The target is a phage protein from Emmerichvirinae, possibly a single domain of it.

Target sequence: MKIKYVNYNYIPVDFHGICLIVPYKFKDGWVAMNDGGTVFAFINRPHSSLGYWLDDKPGFDTETIATVETDIPWCDTIVRVMK

Starting antibody Fv, with heavy (HC) and light (LC) chains each numbered sequentially: VH: QVQLTESGPGLVAPSQSLSITCTVSGFSVTDYWMHWVRQPPGKGLEWLVVILSNDNKFYNSALKSRLSISKDNSKSQVFLKMNSLQTDDTAMYYCARERGIFYWGQGTTLTVSS VL: DIELTQSPATLSVTPGDSVSLSCRASQSVYKALHWYQQKSHESPRLLIKYASESVSGIPSRFSGSGSGTDFTLSINSVETEDFGMYFCQQILSAPVTFGGGTKLEIK

All structures and binding effects here are computed, and only experiments could confirm them.

How does mutating LC alanine 32 to aspartate alter recognition of the target?

Prediction: Recognition improves. LC Ala32, in CDR-L1, only grazes target Ser48, whereas aspartate hydrogen-bonds to it, probably helping by giving the serine a polar partner. This variant becomes the parent, the design on which further mutations are made.

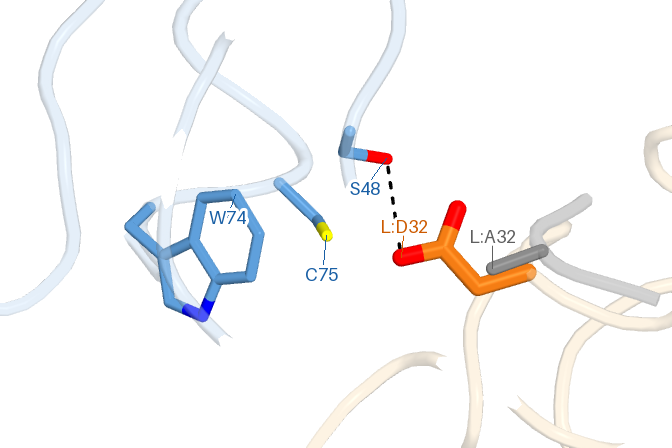
LC alanine 32 (gray) to aspartate (orange), with target Ser48, Trp74 and Cys75 (blue). Throughout, dashed lines are the polar contacts of just the one model drawn; the text follows the consensus of the predictions, so the two can differ.

Relative to the parent, is the HC arginine 99 to aspartate variant a tighter or a looser binder?

Prediction: Looser, so the parent stays. In CDR-H3, Arg99 lies against target Leu54, Lys57 and Pro58 and binds Asp55 through a salt bridge and a backbone hydrogen bond. Aspartate trades these for a backbone hydrogen bond to target His47, and HC Tyr32 loses target Pro58. A short acid seems to lack both the reach and the charge needed here.

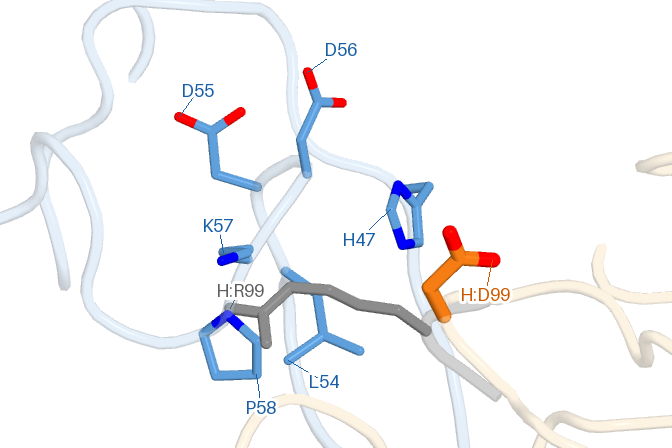
HC arginine 99 to aspartate, with target His47 and Leu54 through Pro58.

Do HC tyrosine 32 to arginine, HC tryptophan 33 to tyrosine and LC tyrosine 50 to phenylalanine together hurt or help binding?

Prediction: They hurt greatly and are dropped. In the parent, HC Tyr32 rests on target Pro58, and HC Trp33 covers target Ser49, Leu50, Tyr52 and Leu54. LC Tyr50 meets target His47 and hydrogen-bonds to the Ser48 backbone. The variant cannot be placed reliably, so no single loss can be blamed.

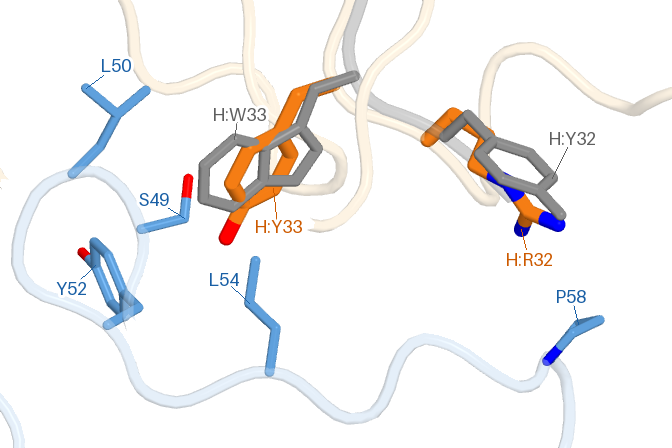
HC tryptophan 33 to tyrosine and tyrosine 32 to arginine, with target Ser49, Leu50, Tyr52, Leu54 and Pro58.

Claim: a variant with HC valine 50 to leucine, HC leucine 52 to alanine and LC serine 93 to valine binds about as well as the parent. True or false?

Prediction: False; it binds far worse and is discarded. HC Val50 and LC Ser93 only brush target Leu50, as HC Leu52 does target Tyr52. Such faint contacts do not explain the drop, and the variant's binding mode is uncertain.

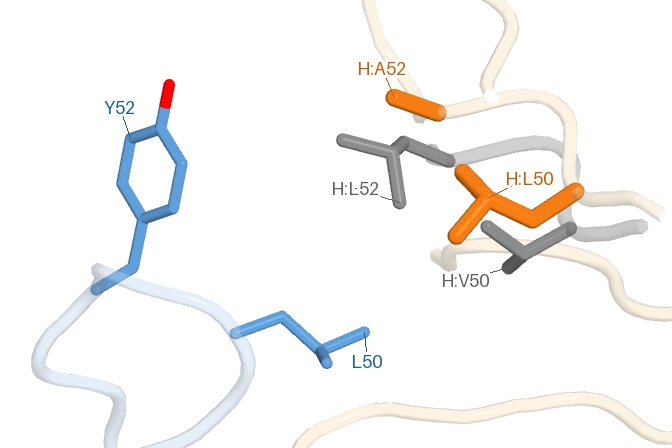
HC valine 50 to leucine and leucine 52 to alanine, with target Leu50 and Tyr52.

If HC tryptophan 33 to asparagine and HC glutamate 98 to tyrosine were the only differences from the parent, would binding remain the same?

Prediction: No, it would fall sharply, so the parent stands. No dependable complex emerges. Asparagine lacks the broad ring that covers target Leu50, Tyr52 and Leu54, and tyrosine replaces the carboxylate that hydrogen-bonds to target Ser49. Either could be responsible.

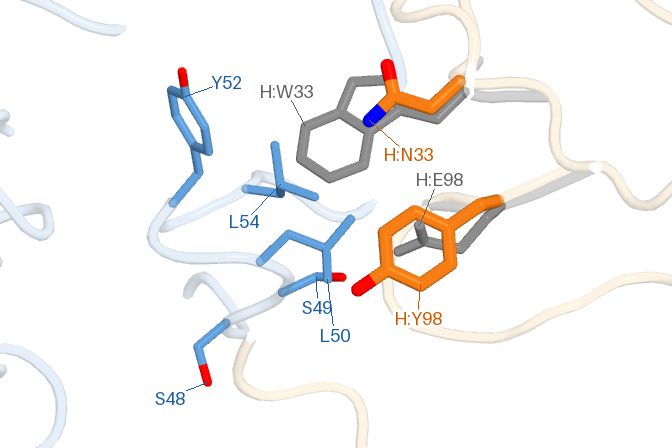
HC tryptophan 33 to asparagine and glutamate 98 to tyrosine, overlaid on the parent's pose, with target Ser48, Ser49, Leu50, Tyr52 and Leu54.

True or false: with HC tyrosine 32 to isoleucine, LC tyrosine 30 to leucine and LC tyrosine 50 to isoleucine, the antibody no longer binds as well as the parent.

Prediction: True, it binds much less well and is set aside. The tyrosines respectively contact target Pro58, the Pro73/Cys75/Asp76 patch, and His47 and Ser48. Branched aliphatic side chains may replace their flat rings poorly, though the variant's placement is too doubtful to tell.

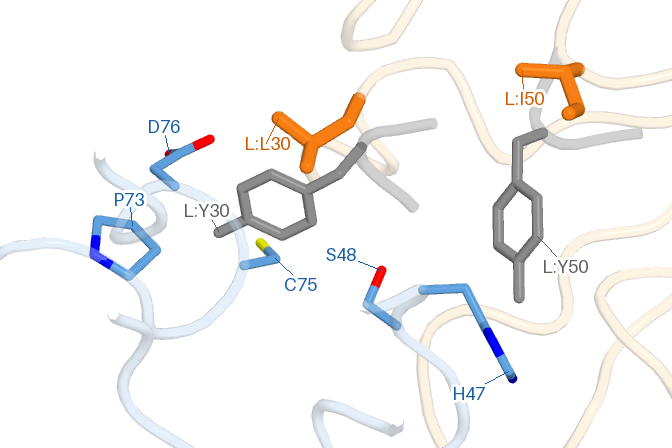
LC tyrosine 30 to leucine and tyrosine 50 to isoleucine, with target His47, Ser48, Pro73, Cys75 and Asp76.

How do HC tyrosine 32 to asparagine, LC tyrosine 30 to leucine and LC tyrosine 50 to tryptophan alter recognition?

Prediction: Recognition worsens greatly, and none is kept. The same tyrosines go, and again the orientation is unresolved. An aromatic ring at LC 50, the site facing target His47, is not enough in this combination.

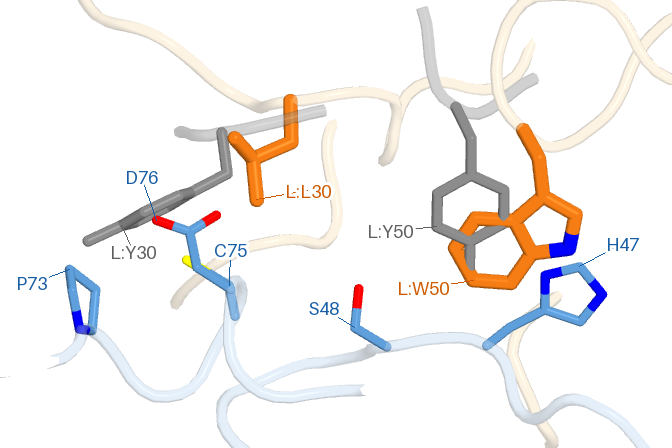
LC tyrosine 30 to leucine and tyrosine 50 to tryptophan, with target His47, Ser48, Pro73, Cys75 and Asp76.

With HC serine 53 to leucine, LC tyrosine 30 to tryptophan and LC serine 93 to threonine, is binding tighter or looser?

Prediction: Tighter, making this the new parent. LC Tyr30 lies against target Pro73, Cys75 and Asp76; tryptophan meets Trp53 and Cys75 and hydrogen-bonds to Asp76. HC 53 still makes no lasting contact, and LC 93 still just skims target Leu50. The larger ring is a plausible contributor but is not tested alone.

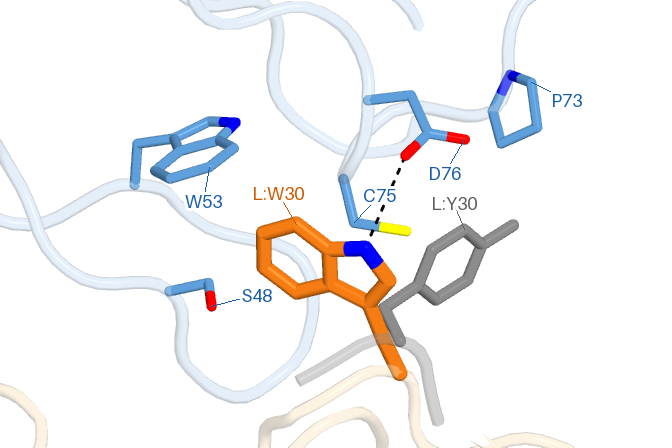
LC tyrosine 30 to tryptophan, with target Ser48, Trp53, Pro73, Cys75 and Asp76.

Do LC tyrosine 50 to aspartate, glutamate 53 to methionine and isoleucine 91 to valine hurt or help binding?

Prediction: They hurt badly, so the parent stays. LC Asp50 loses tyrosine's hold on target His47 and Ser48, and LC Met53 loses a faint touch on His47. LC Val91 keeps the backbone hydrogen bond to target Leu50 but not the packing on Ser49. Losing the tyrosine may matter most.

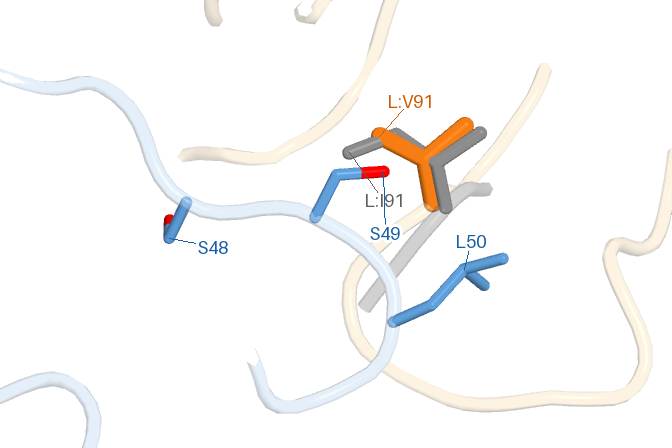
LC isoleucine 91 to valine, with target Ser48, Ser49 and Leu50.

Claim: the LC tyrosine 50 to leucine variant and the parent bind about equally. True or false?

Prediction: False; the variant binds far worse and is dropped. Although no trustworthy pose emerges, this lone mutation shows that the CDR-L2 tyrosine matters. Leucine offers neither a ring for target His47 nor a hydroxyl for the Ser48 backbone.

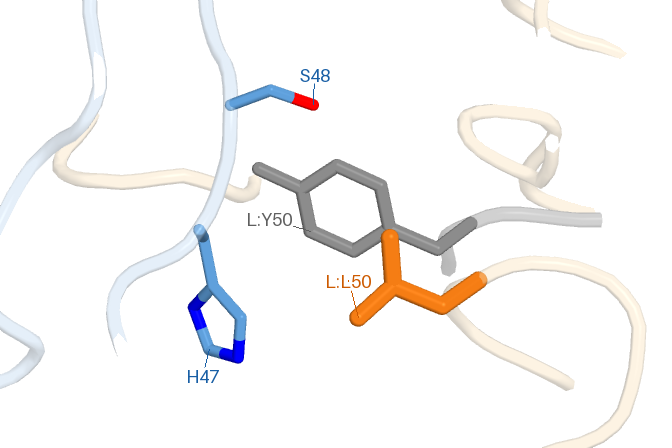
LC tyrosine 50 to leucine, with target His47 and Ser48.

If LC leucine 92 to proline were the only change, would binding remain the same?

Prediction: No, it would drop steeply, so leucine stays. In CDR-L3, Leu92 sits against target Trp74 and pairs its backbone with those of target Leu50 and Gly51. Proline lacks an amide hydrogen and constrains the loop, which could disrupt that pairing, though the variant's position is uncertain.

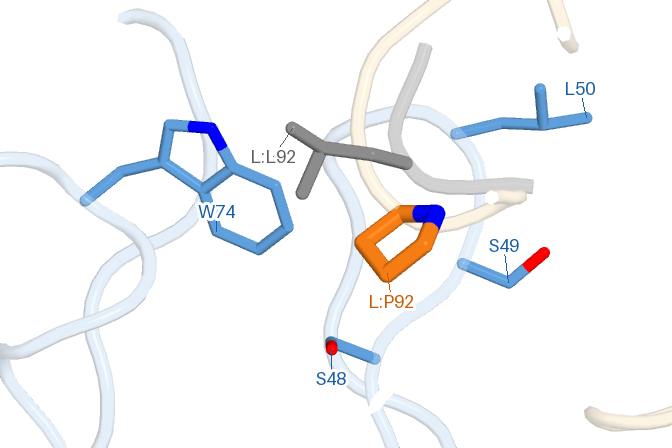
LC leucine 92 to proline, with target Ser48, Ser49, Leu50 and Trp74.

True or false: with HC phenylalanine 58 to arginine, HC phenylalanine 102 to tyrosine and LC isoleucine 91 to valine, the antibody no longer binds as well as the parent.

Prediction: False; it binds better and becomes the parent. HC Phe58 has no stable contact, but arginine leans on target Tyr52 and hydrogen-bonds to it. HC 102 stays off the interface, and LC Val91 again keeps its backbone bond while losing packing on target Ser49. Elsewhere, HC Leu53 reaches target Leu54, and HC Arg99 and Gly100 reach target His47. Arginine's long, hydrogen-bonding side chain may explain the gain, but its effect is not isolated.

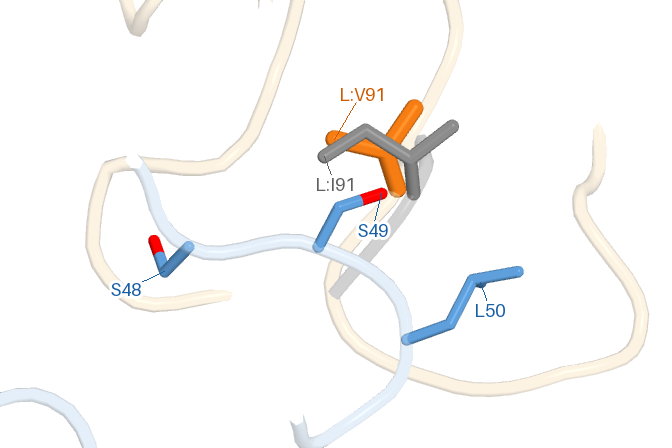
LC isoleucine 91 to valine, with target Ser48, Ser49 and Leu50.

How do LC tryptophan 30 to tyrosine and LC aspartate 32 to alanine alter recognition?

Prediction: Recognition worsens markedly, so neither reversion is kept. Tyrosine preserves the contacts with target Cys75 and Asp76, hydrogen bond included, but alanine cannot bond to target Ser48. HC Arg58 and Leu53 lose target Tyr52 and Leu54, although HC Arg99 regains its salt bridge to target Asp55. Since LC Asp32 helps on its own, its removal probably contributes.

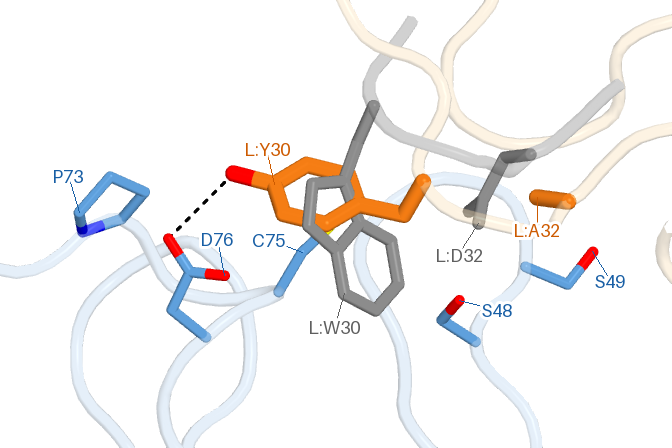
LC tryptophan 30 to tyrosine and aspartate 32 to alanine, with target Ser48, Ser49, Pro73, Cys75 and Asp76.

With HC tyrosine 32 to valine, histidine 35 to asparagine and arginine 99 to methionine, is binding tighter or looser?

Prediction: Much looser, and the parent stays. HC 32 and 35 lose light touches on target Pro58 and Leu50. Methionine contacts target Asp55 and Asp56 but lacks arginine's wider packing and its hydrogen bonds to the Asp55 and Lys57 backbone. HC Asp31, Leu53 and Arg58 also lose packing. A long side chain without polar groups seems insufficient at HC 99.

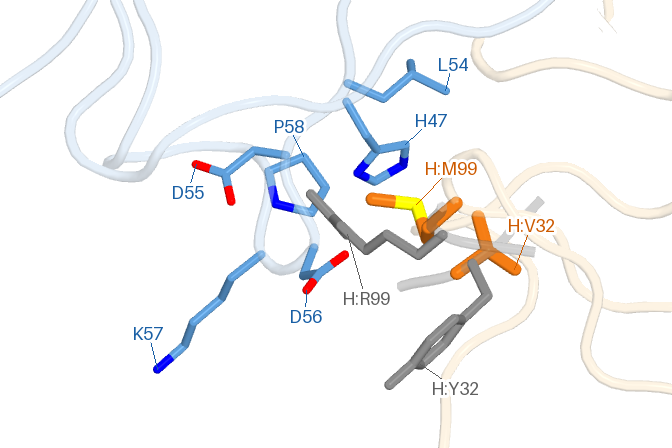
HC arginine 99 to methionine and tyrosine 32 to valine, with target His47 and Leu54 through Pro58.

Do HC isoleucine 101 to serine and LC lysine 31 to threonine hurt or help binding?

Prediction: They help, and both carry forward. Neither position holds the target before or after, so the effect is presumably indirect. HC Tyr32 settles onto target Pro58 and HC Arg99 forms a salt bridge with target Asp55. Meanwhile, HC Leu53 leaves target Leu54, and HC Arg99 and Gly100 leave target His47.

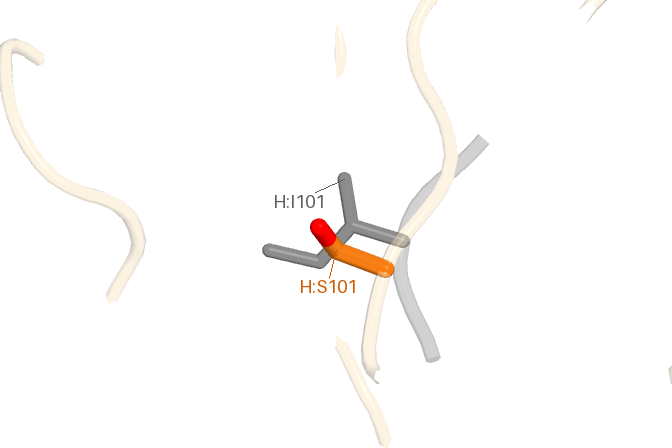
HC isoleucine 101 to serine, with no target residue near enough to draw.

Claim: a variant with HC arginine 99 to leucine and LC tyrosine 50 to leucine binds about as well as the parent. True or false?

Prediction: False; it binds far worse and is discarded. Of arginine's contacts along target Leu54 to Pro58, HC Leu99 keeps only Leu54. LC Leu50 still meets target His47 but loses the Ser48 hydrogen bond, and LC Glu53 lets go of His47. At both mutated sites, nonpolar packing appears to be a poor substitute for polar bonds.

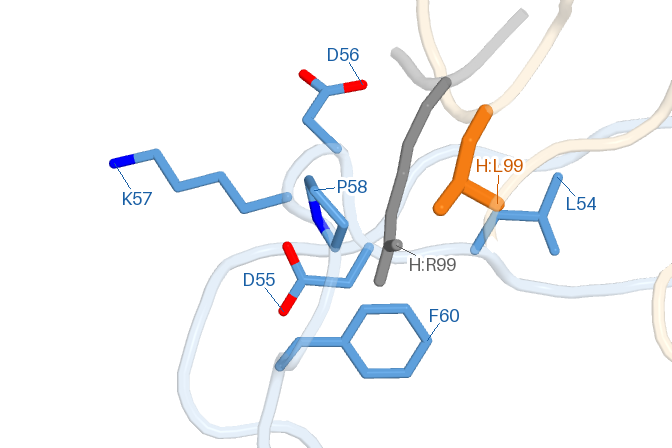
HC arginine 99 to leucine, with target Leu54 through Pro58 and Phe60.

The best design is the parent that gained HC Ser101 and LC Thr31. It also carries HC Leu53, Arg58 and Tyr102 and LC Trp30, Asp32, Val91 and Thr93. Its modelled interface is confident, and it is predicted to bind far better than the starting antibody.

Final sequence: VH: QVQLTESGPGLVAPSQSLSITCTVSGFSVTDYWMHWVRQPPGKGLEWLVVILLNDNKRYNSALKSRLSISKDNSKSQVFLKMNSLQTDDTAMYYCARERGSYYWGQGTTLTVSS VL: DIELTQSPATLSVTPGDSVSLSCRASQSVWTDLHWYQQKSHESPRLLIKYASESVSGIPSRFSGSGSGTDFTLSINSVETEDFGMYFCQQVLTAPVTFGGGTKLEIK

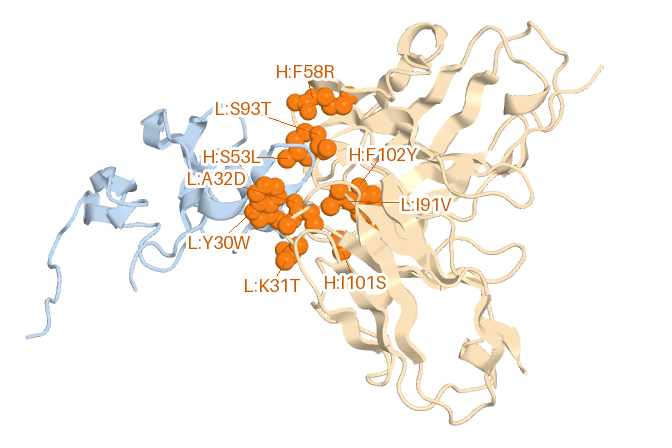
The final complex, with the target pale blue, the binder pale orange and side chains that differ from the start as orange spheres.

The predictions favor a binder that grips target His47 through Pro58 with both chains. Single mutations give the clearest support: aspartate at LC 32 for target Ser48, tyrosine at LC 50 for target His47 and the Ser48 backbone, arginine at HC 99 for target Asp55 and its neighbours, and leucine at LC 92, whose backbone pairs with target Leu50 and Gly51.

With less direct support, they favor tryptophan at HC 33 over target Leu50, Tyr52 and Leu54, glutamate at HC 98 for target Ser49, arginine at HC 58 for target Tyr52, and aromatic rings at HC 32 and LC 30 for target Pro58 and the Cys75/Asp76 patch. They argue against acidic or nonpolar side chains at HC 99, proline at LC 92, and replacing LC Tyr50.